Biochemist: The target is the ATP-dependent Clp protease adapter protein ClpS from Helicobacter.

Target sequence: MPKQNQIENATETLEKLQEPIRYKVILLNDDYTTQDFVIEILQKVFHKGFEESLNLMLQIHHNGRGMCGIYPYDIAETKAMQVRKMAKEKQFPLRAILEKI

Starting minibinder: SMTKEELAEKMLKLLDELEKEAEESKLETQAFVFKTMQEMVKEGTKAQLELIVDVLEVMMPKFLESMKPKIKEVIELAKEHAA

Modelled complex:
Amino acid sequence: MPKQNQIENATETLEKLQEPIRYKVILLNDDYTTQDFVIEILQKVFHKGFEESLNLMLQIHHNGRGMCGIYPYDIAETKAMQVRKMAKEKQFPLRAILEKI
Amino acid sequence: SMTKEELAEKMLKLLDELEKEAEESKLETQAFVFKTMQEMVKEGTKAQLELIVDVLEVMMPKFLESMKPKIKEVIELAKEHAA
Repeated sequence: MPKQNQIENATETLEKLQEPIRYKVILLNDDYTTQDFVIEILQKVFHKGFEESLNLMLQIHHNGRGMCGIYPYDIAETKAMQVRKMAKEKQFPLRAILEKI
Repeated sequence: SMTKEELAEKMLKLLDELEKEAEESKLETQAFVFKTMQEMVKEGTKAQLELIVDVLEVMMPKFLESMKPKIKEVIELAKEHAA
């Protein structure tokens, strides 16, 4: 039978495994990526509603950046890679970066 | 001067024409933008009309030249409606 200290250590380990470090996925504005494409990315990759995607596109355009979602690292990295792949296919320099919360 | 109802009717007609033009040109995202703006005009809040203006102004360089006169007219009508 596990001793009390072993049970407490196991619980702490599980809590760390159940508390993933989360990251913001942030799109960066540039002078070449079209606003149409940004809207498409927000809808298809980040599943934003249409009016929300218009607002966020404007935030990216006016503020230079916009936060598109918060995810555990593996999901955030997958989202960023999807953006880069779609942008590359259209020859857009759109960047997605991760910022740890 | 036009009433808010008359402004909305004119905007809806222009946005419908723009949506159809975008569809014919296979500009799927632009067609969706114009369609959604029609719903925003029907609701017609000041915030929505201001959002329409800001989006259309930011997207202006991307629109087909044939669309730009109608888009500029929508911008002016939306500004007047939001005033």

Structural biologist: All the structures and effects on binding here are computed, so they are plausible estimates and not measurements.

Biochemist: The first step is L51S in the binder. What does that leucine touch, and what happens?

Structural biologist: It lies against the target's L54 and N55. The variant is a far poorer predicted binder, with no reliable placement on the target. Serine is small and polar, so it probably cannot supply the nonpolar contact.

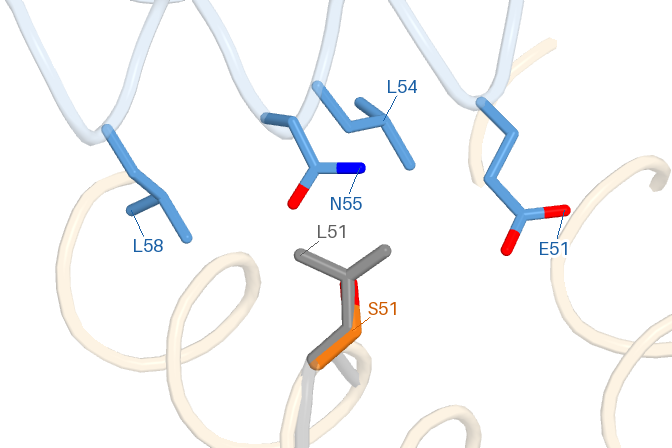
L51S laid onto the earlier pose, with the old side chain gray, the new one orange, and target E51, L54, N55 and L58 blue. Throughout, dashed lines are the polar contacts of just the one model drawn; some don't hold up in repeat predictions, and the text doesn't count them.

Biochemist: And L51V, at the same spot beside target L54 and N55?

Structural biologist: That is also a large predicted loss, and the binding arrangement is uncertain. Valine is nonpolar but shorter, so this design may depend on leucine's reach.

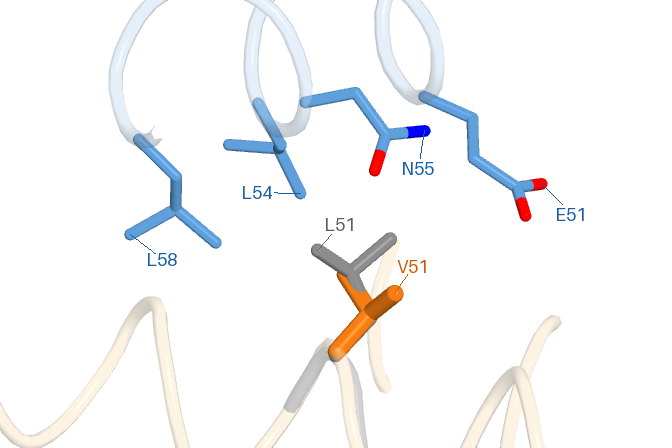
L51V overlaid on the earlier pose, near target L54, N55 and L58.

Biochemist: Binder M59, on helix 3, touches target Q35 and D36. What does M59Y do?

Structural biologist: It makes a much poorer predicted binder. No convincing complex emerges, perhaps because a rigid ring cannot follow the surface as flexible methionine does. The starting sequence remains the best design so far.

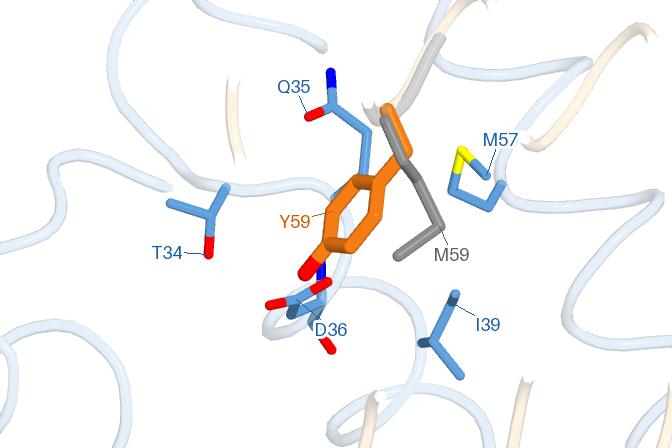
M59Y placed on the earlier pose, with target Q35, D36, I39 and M57.

Biochemist: On binder helix 2, F32 rests against target Q43 and F50. How does F32R fare?

Structural biologist: It is a predicted gain and is carried forward. Arginine keeps the contact with target F50 but not Q43, and binder V58 parts from target M57. Those changes don't explain the gain, though a large aromatic ring may simply suit this position badly.

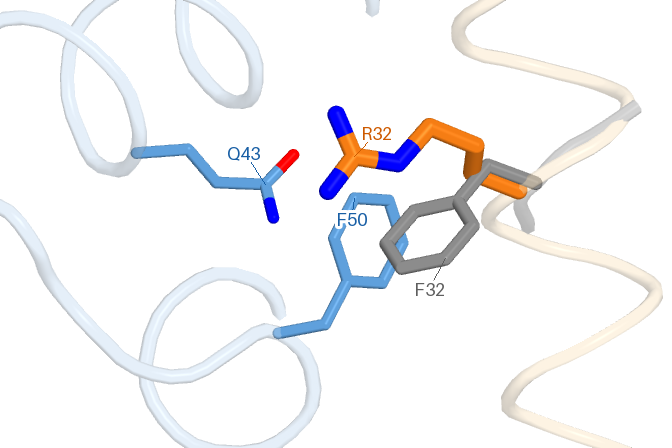
F32R beside target Q43 and F50.

Biochemist: In that design, binder M59 touches target Q35 and M57. What about M59W?

Structural biologist: The predicted loss is large. Tryptophan reaches target Q35, I39 and M57, but binder T29 loses target I39, and binder V55 loses target L54 and M57. The bulky ring seems to make its own contacts at its neighbours' expense.

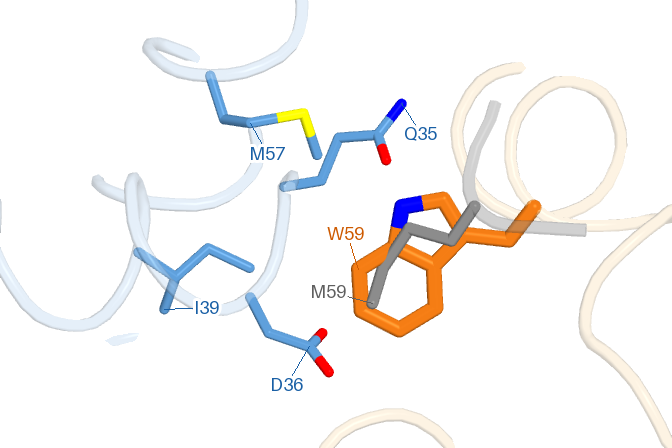
M59W among target Q35, D36, I39 and M57.

Biochemist: How does M59Y do with R32 present, replacing that same methionine by target Q35 and M57?

Structural biologist: Once more it is a far poorer predicted binder, with no dependable placement. The change at binder position 32 apparently does nothing to accommodate a ring here.

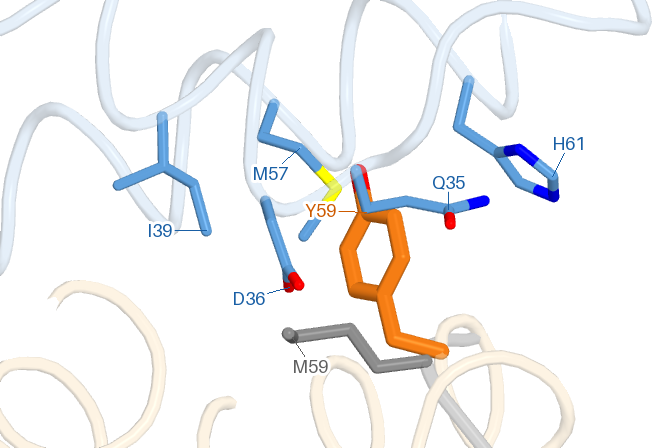
M59Y overlaid on the earlier pose, with target Q35, I39, M57 and H61.

Biochemist: And M59V, putting a smaller side chain next to target Q35 and M57?

Structural biologist: Another large predicted loss, leaving the complex poorly defined. Valine is short and branches near the backbone, so it may fail to reach the surface that methionine covers. M59 stays.

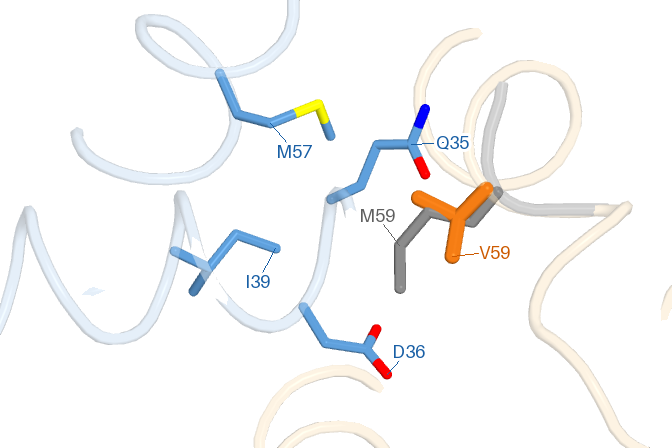
M59V laid onto the earlier pose, near target Q35, D36, I39 and M57.

Biochemist: Binder L51 now lies against target N55 and L58. What does L51V do in this background?

Structural biologist: It gives a better predicted binder, which becomes the best design so far. Valine touches target N55, and binder V33 picks up target L54. The smaller residue may let helix 2 settle differently. Only F32R separates this step from the earlier L51V, so the substitution's effect depends on what sits at binder position 32.

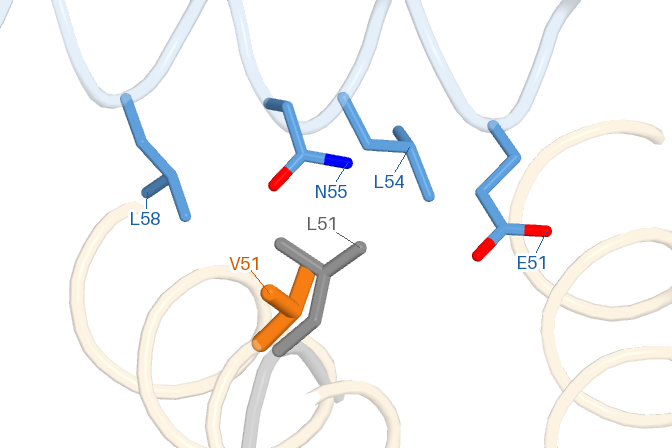
L51V with target E51, L54, N55 and L58.

Biochemist: Next is T36N, where the binder's threonine meets target F50 and E51. What follows?

Structural biologist: A large predicted loss, with no trustworthy arrangement of the two chains. Asparagine lacks threonine's methyl group and is more polar, which probably suits the ring of target F50 less well.

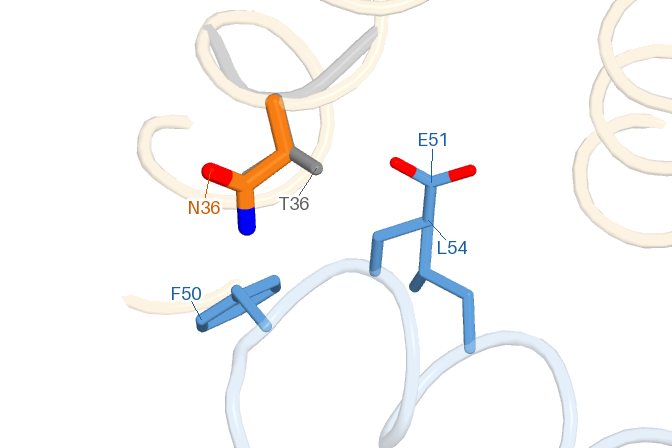
T36N placed on the earlier pose, beside target F50, E51 and L54.

Biochemist: Binder K62 touches T34, in a target loop. What comes of reversing its charge with K62E?

Structural biologist: That brings a predicted gain, and the substitution is kept. Glutamate lies against target T34 and Q35 and hydrogen bonds to the backbone of Q35 and D36. These begin a helix, where exposed amide groups generally favor a negative charge over a positive one. That may outweigh having the like charge of target D36 close by.

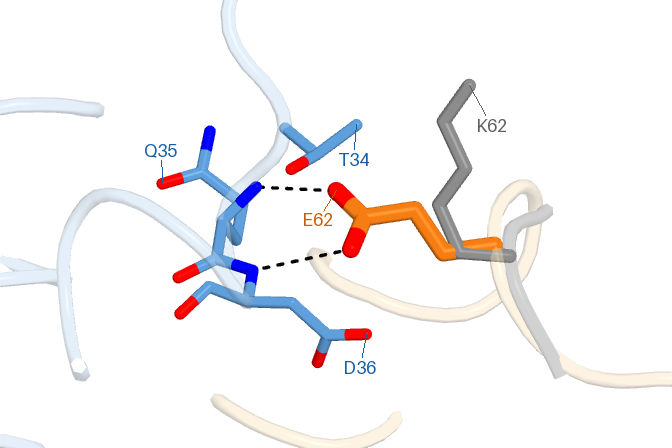
K62E next to target T34, Q35 and D36.

Biochemist: Binder R32 leans on target F50. How does R32Q compare?

Structural biologist: Predicted binding is about the same, so arginine stays. Glutamine also touches target F50, suggesting that the positive charge isn't needed.

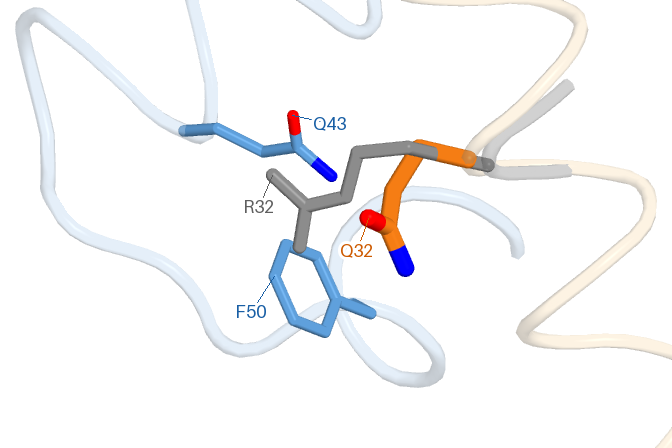
R32Q near target Q43 and F50.

Biochemist: Binder D54 contacts target L58 and H62, with a hydrogen bond to the histidine. What does D54E change?

Structural biologist: There is no clear predicted gain or loss, and aspartate is retained. The longer glutamate keeps target L58 but gives up H62, so that hydrogen bond probably contributes little.

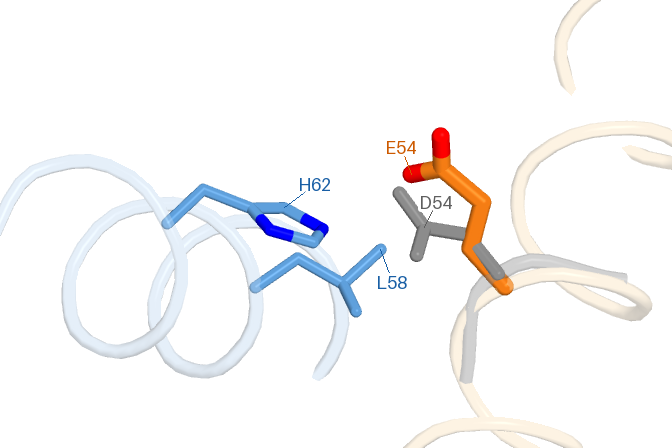
D54E with target L58 and H62.

Biochemist: Binder M59 now sits among target Q35, D36, I39 and M57. How does M59V fare here?

Structural biologist: It is a much poorer predicted binder and cannot be placed with confidence. Unlike L51V, it fares no differently in a new background, presumably because valine still lacks the reach.

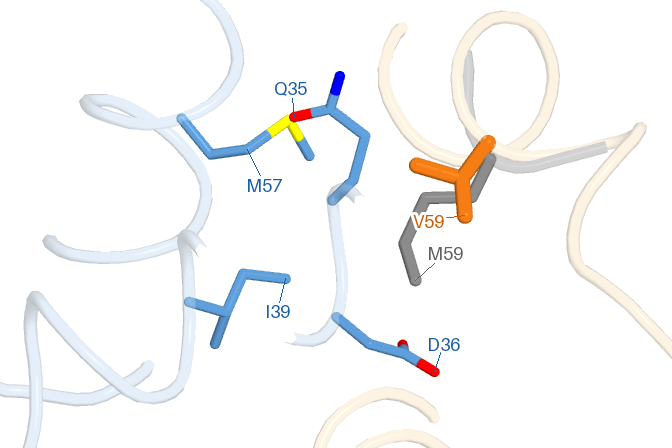
M59V overlaid on the earlier pose, among target Q35, D36, I39 and M57.

Biochemist: Q48, on binder helix 3, hydrogen bonds to target E51. What happens with Q48Y?

Structural biologist: The result is a large predicted loss. The binder shifts, and tyrosine finds no consistent partner. Binder M40, V51 and M59 lose target E51, N55 and Q35, respectively. Glutamine's amide may help hold the alignment in a way the larger ring cannot.

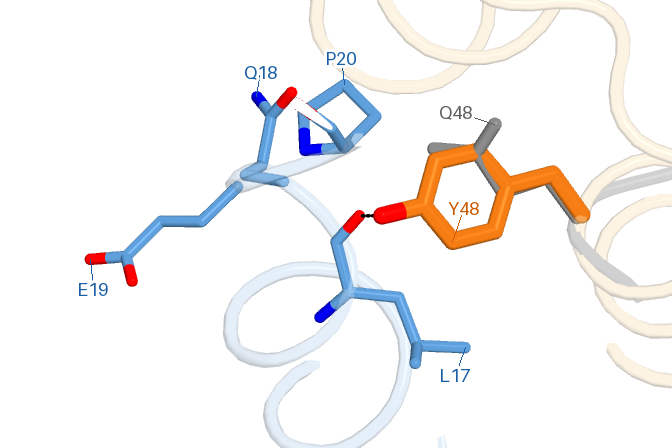
Q48Y with the old binder laid onto the new pose, showing target L17, Q18, E19 and P20.

Biochemist: What about T36K, at the binder threonine resting on target F50 and E51?

Structural biologist: It is a poorer predicted binder. Lysine keeps both neighbours and forms a salt bridge with target E51, while binder R32 gains a hydrogen bond to target Q43. However, binder M40 and Q48 lose target E51, and binder V51 loses target N55. The salt bridge seems to displace more useful interactions.

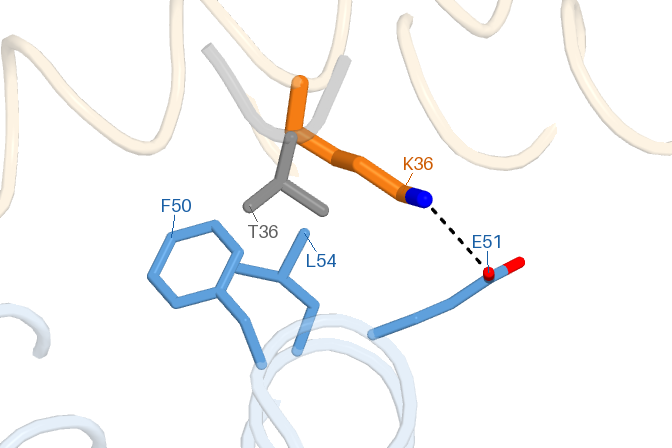
T36K beside target F50, E51 and L54.

Biochemist: Binder E62 touches target T34 and Q35 and bonds to the backbone of Q35 and D36. What does E62L do?

Structural biologist: Predicted binding is essentially unchanged, so glutamate stays. Leucine covers target T34, Q35 and D36 without those hydrogen bonds, while binder V58 regains target M57 and binder M59 loses target Q35. Packing may compensate for the bonds, or the earlier gain may have come largely from removing lysine.

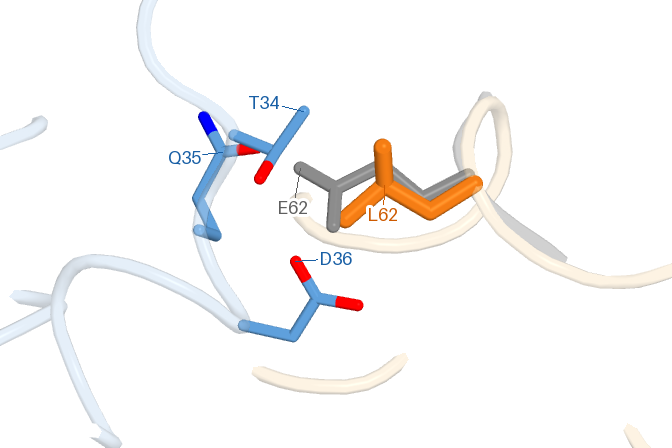
E62L near target T34, Q35 and D36.

Biochemist: And R32P, replacing the binder arginine that contacts target F50?

Structural biologist: The prediction is about level, and arginine is retained. Proline still meets target F50, and binder V33 adds target I39. Proline often disrupts helices, but may be tolerated this near the start of helix 2. That fits the idea that losing phenylalanine matters more than gaining arginine.

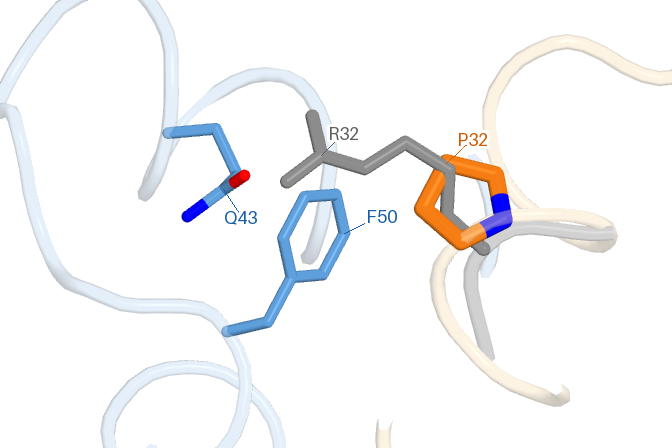
R32P with target Q43 and F50.

Biochemist: How does Q48I fare, at the binder glutamine that hydrogen bonds to target E51?

Structural biologist: It is a far poorer predicted binder, with no well-defined placement. Isoleucine's side chain cannot make that bond, which, together with Q48Y, suggests that the amide matters.

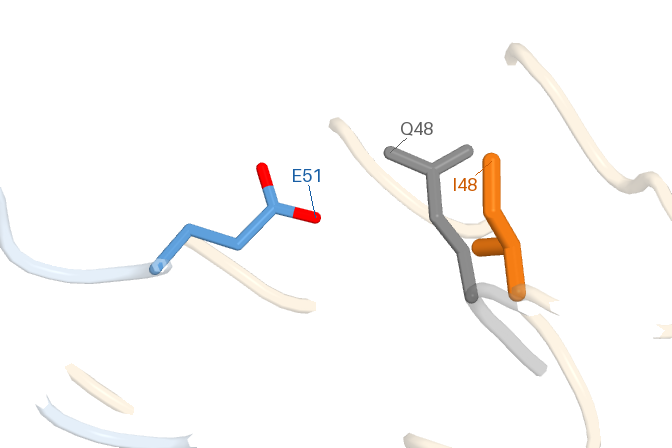
Q48I next to target E51.

Biochemist: Which design comes out best overall?

Structural biologist: The one carrying F32R, L51V and K62E. It is a far better predicted binder than the start, with a confidently modelled interface.

Final sequence: SMTKEELAEKMLKLLDELEKEAEESKLETQARVFKTMQEMVKEGTKAQLEVIVDVLEVMMPEFLESMKPKIKEVIELAKEHAA

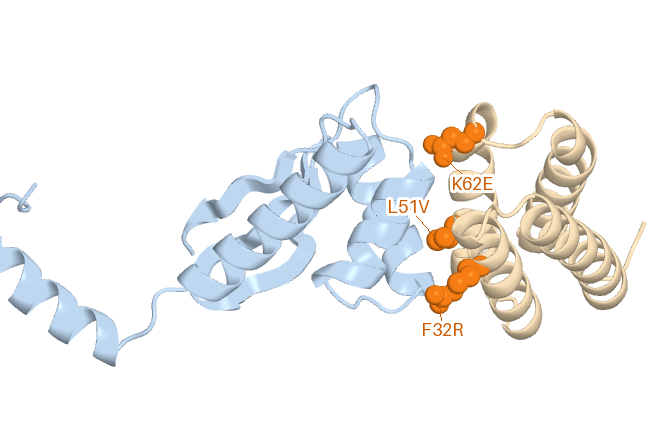
The whole final complex, with the target pale blue, the binder pale orange, and the side chains that differ from the start as orange spheres.

Biochemist: So what does this target want from a binder?

Structural biologist: The predictions favor two helices covering the target's nonpolar I39, F50, L54, M57 and L58. Binder position 59 does best with long, flexible methionine, position 48 with glutamine bonding to target E51, and position 36 with compact threonine against target F50 and E51. Binder T29, V33, M40, V55 and V58 add packing, and Q30 hydrogen bonds to target D36, though no substitution tests them.

Other binder positions allow more choice. Arginine, glutamine and proline serve about equally at 32, aspartate and glutamate at 54, and glutamate and leucine at 62. Position 51 favors a nonpolar residue whose best size depends on context: leucine alongside F32, valine alongside R32.

On the binder, the predictions argue against aromatic rings or valine at 59, tyrosine or isoleucine at 48, asparagine or lysine at 36, serine at 51, phenylalanine at 32 and lysine at 62. They also suggest judging any new contact, even a salt bridge, by what it costs the surrounding interface.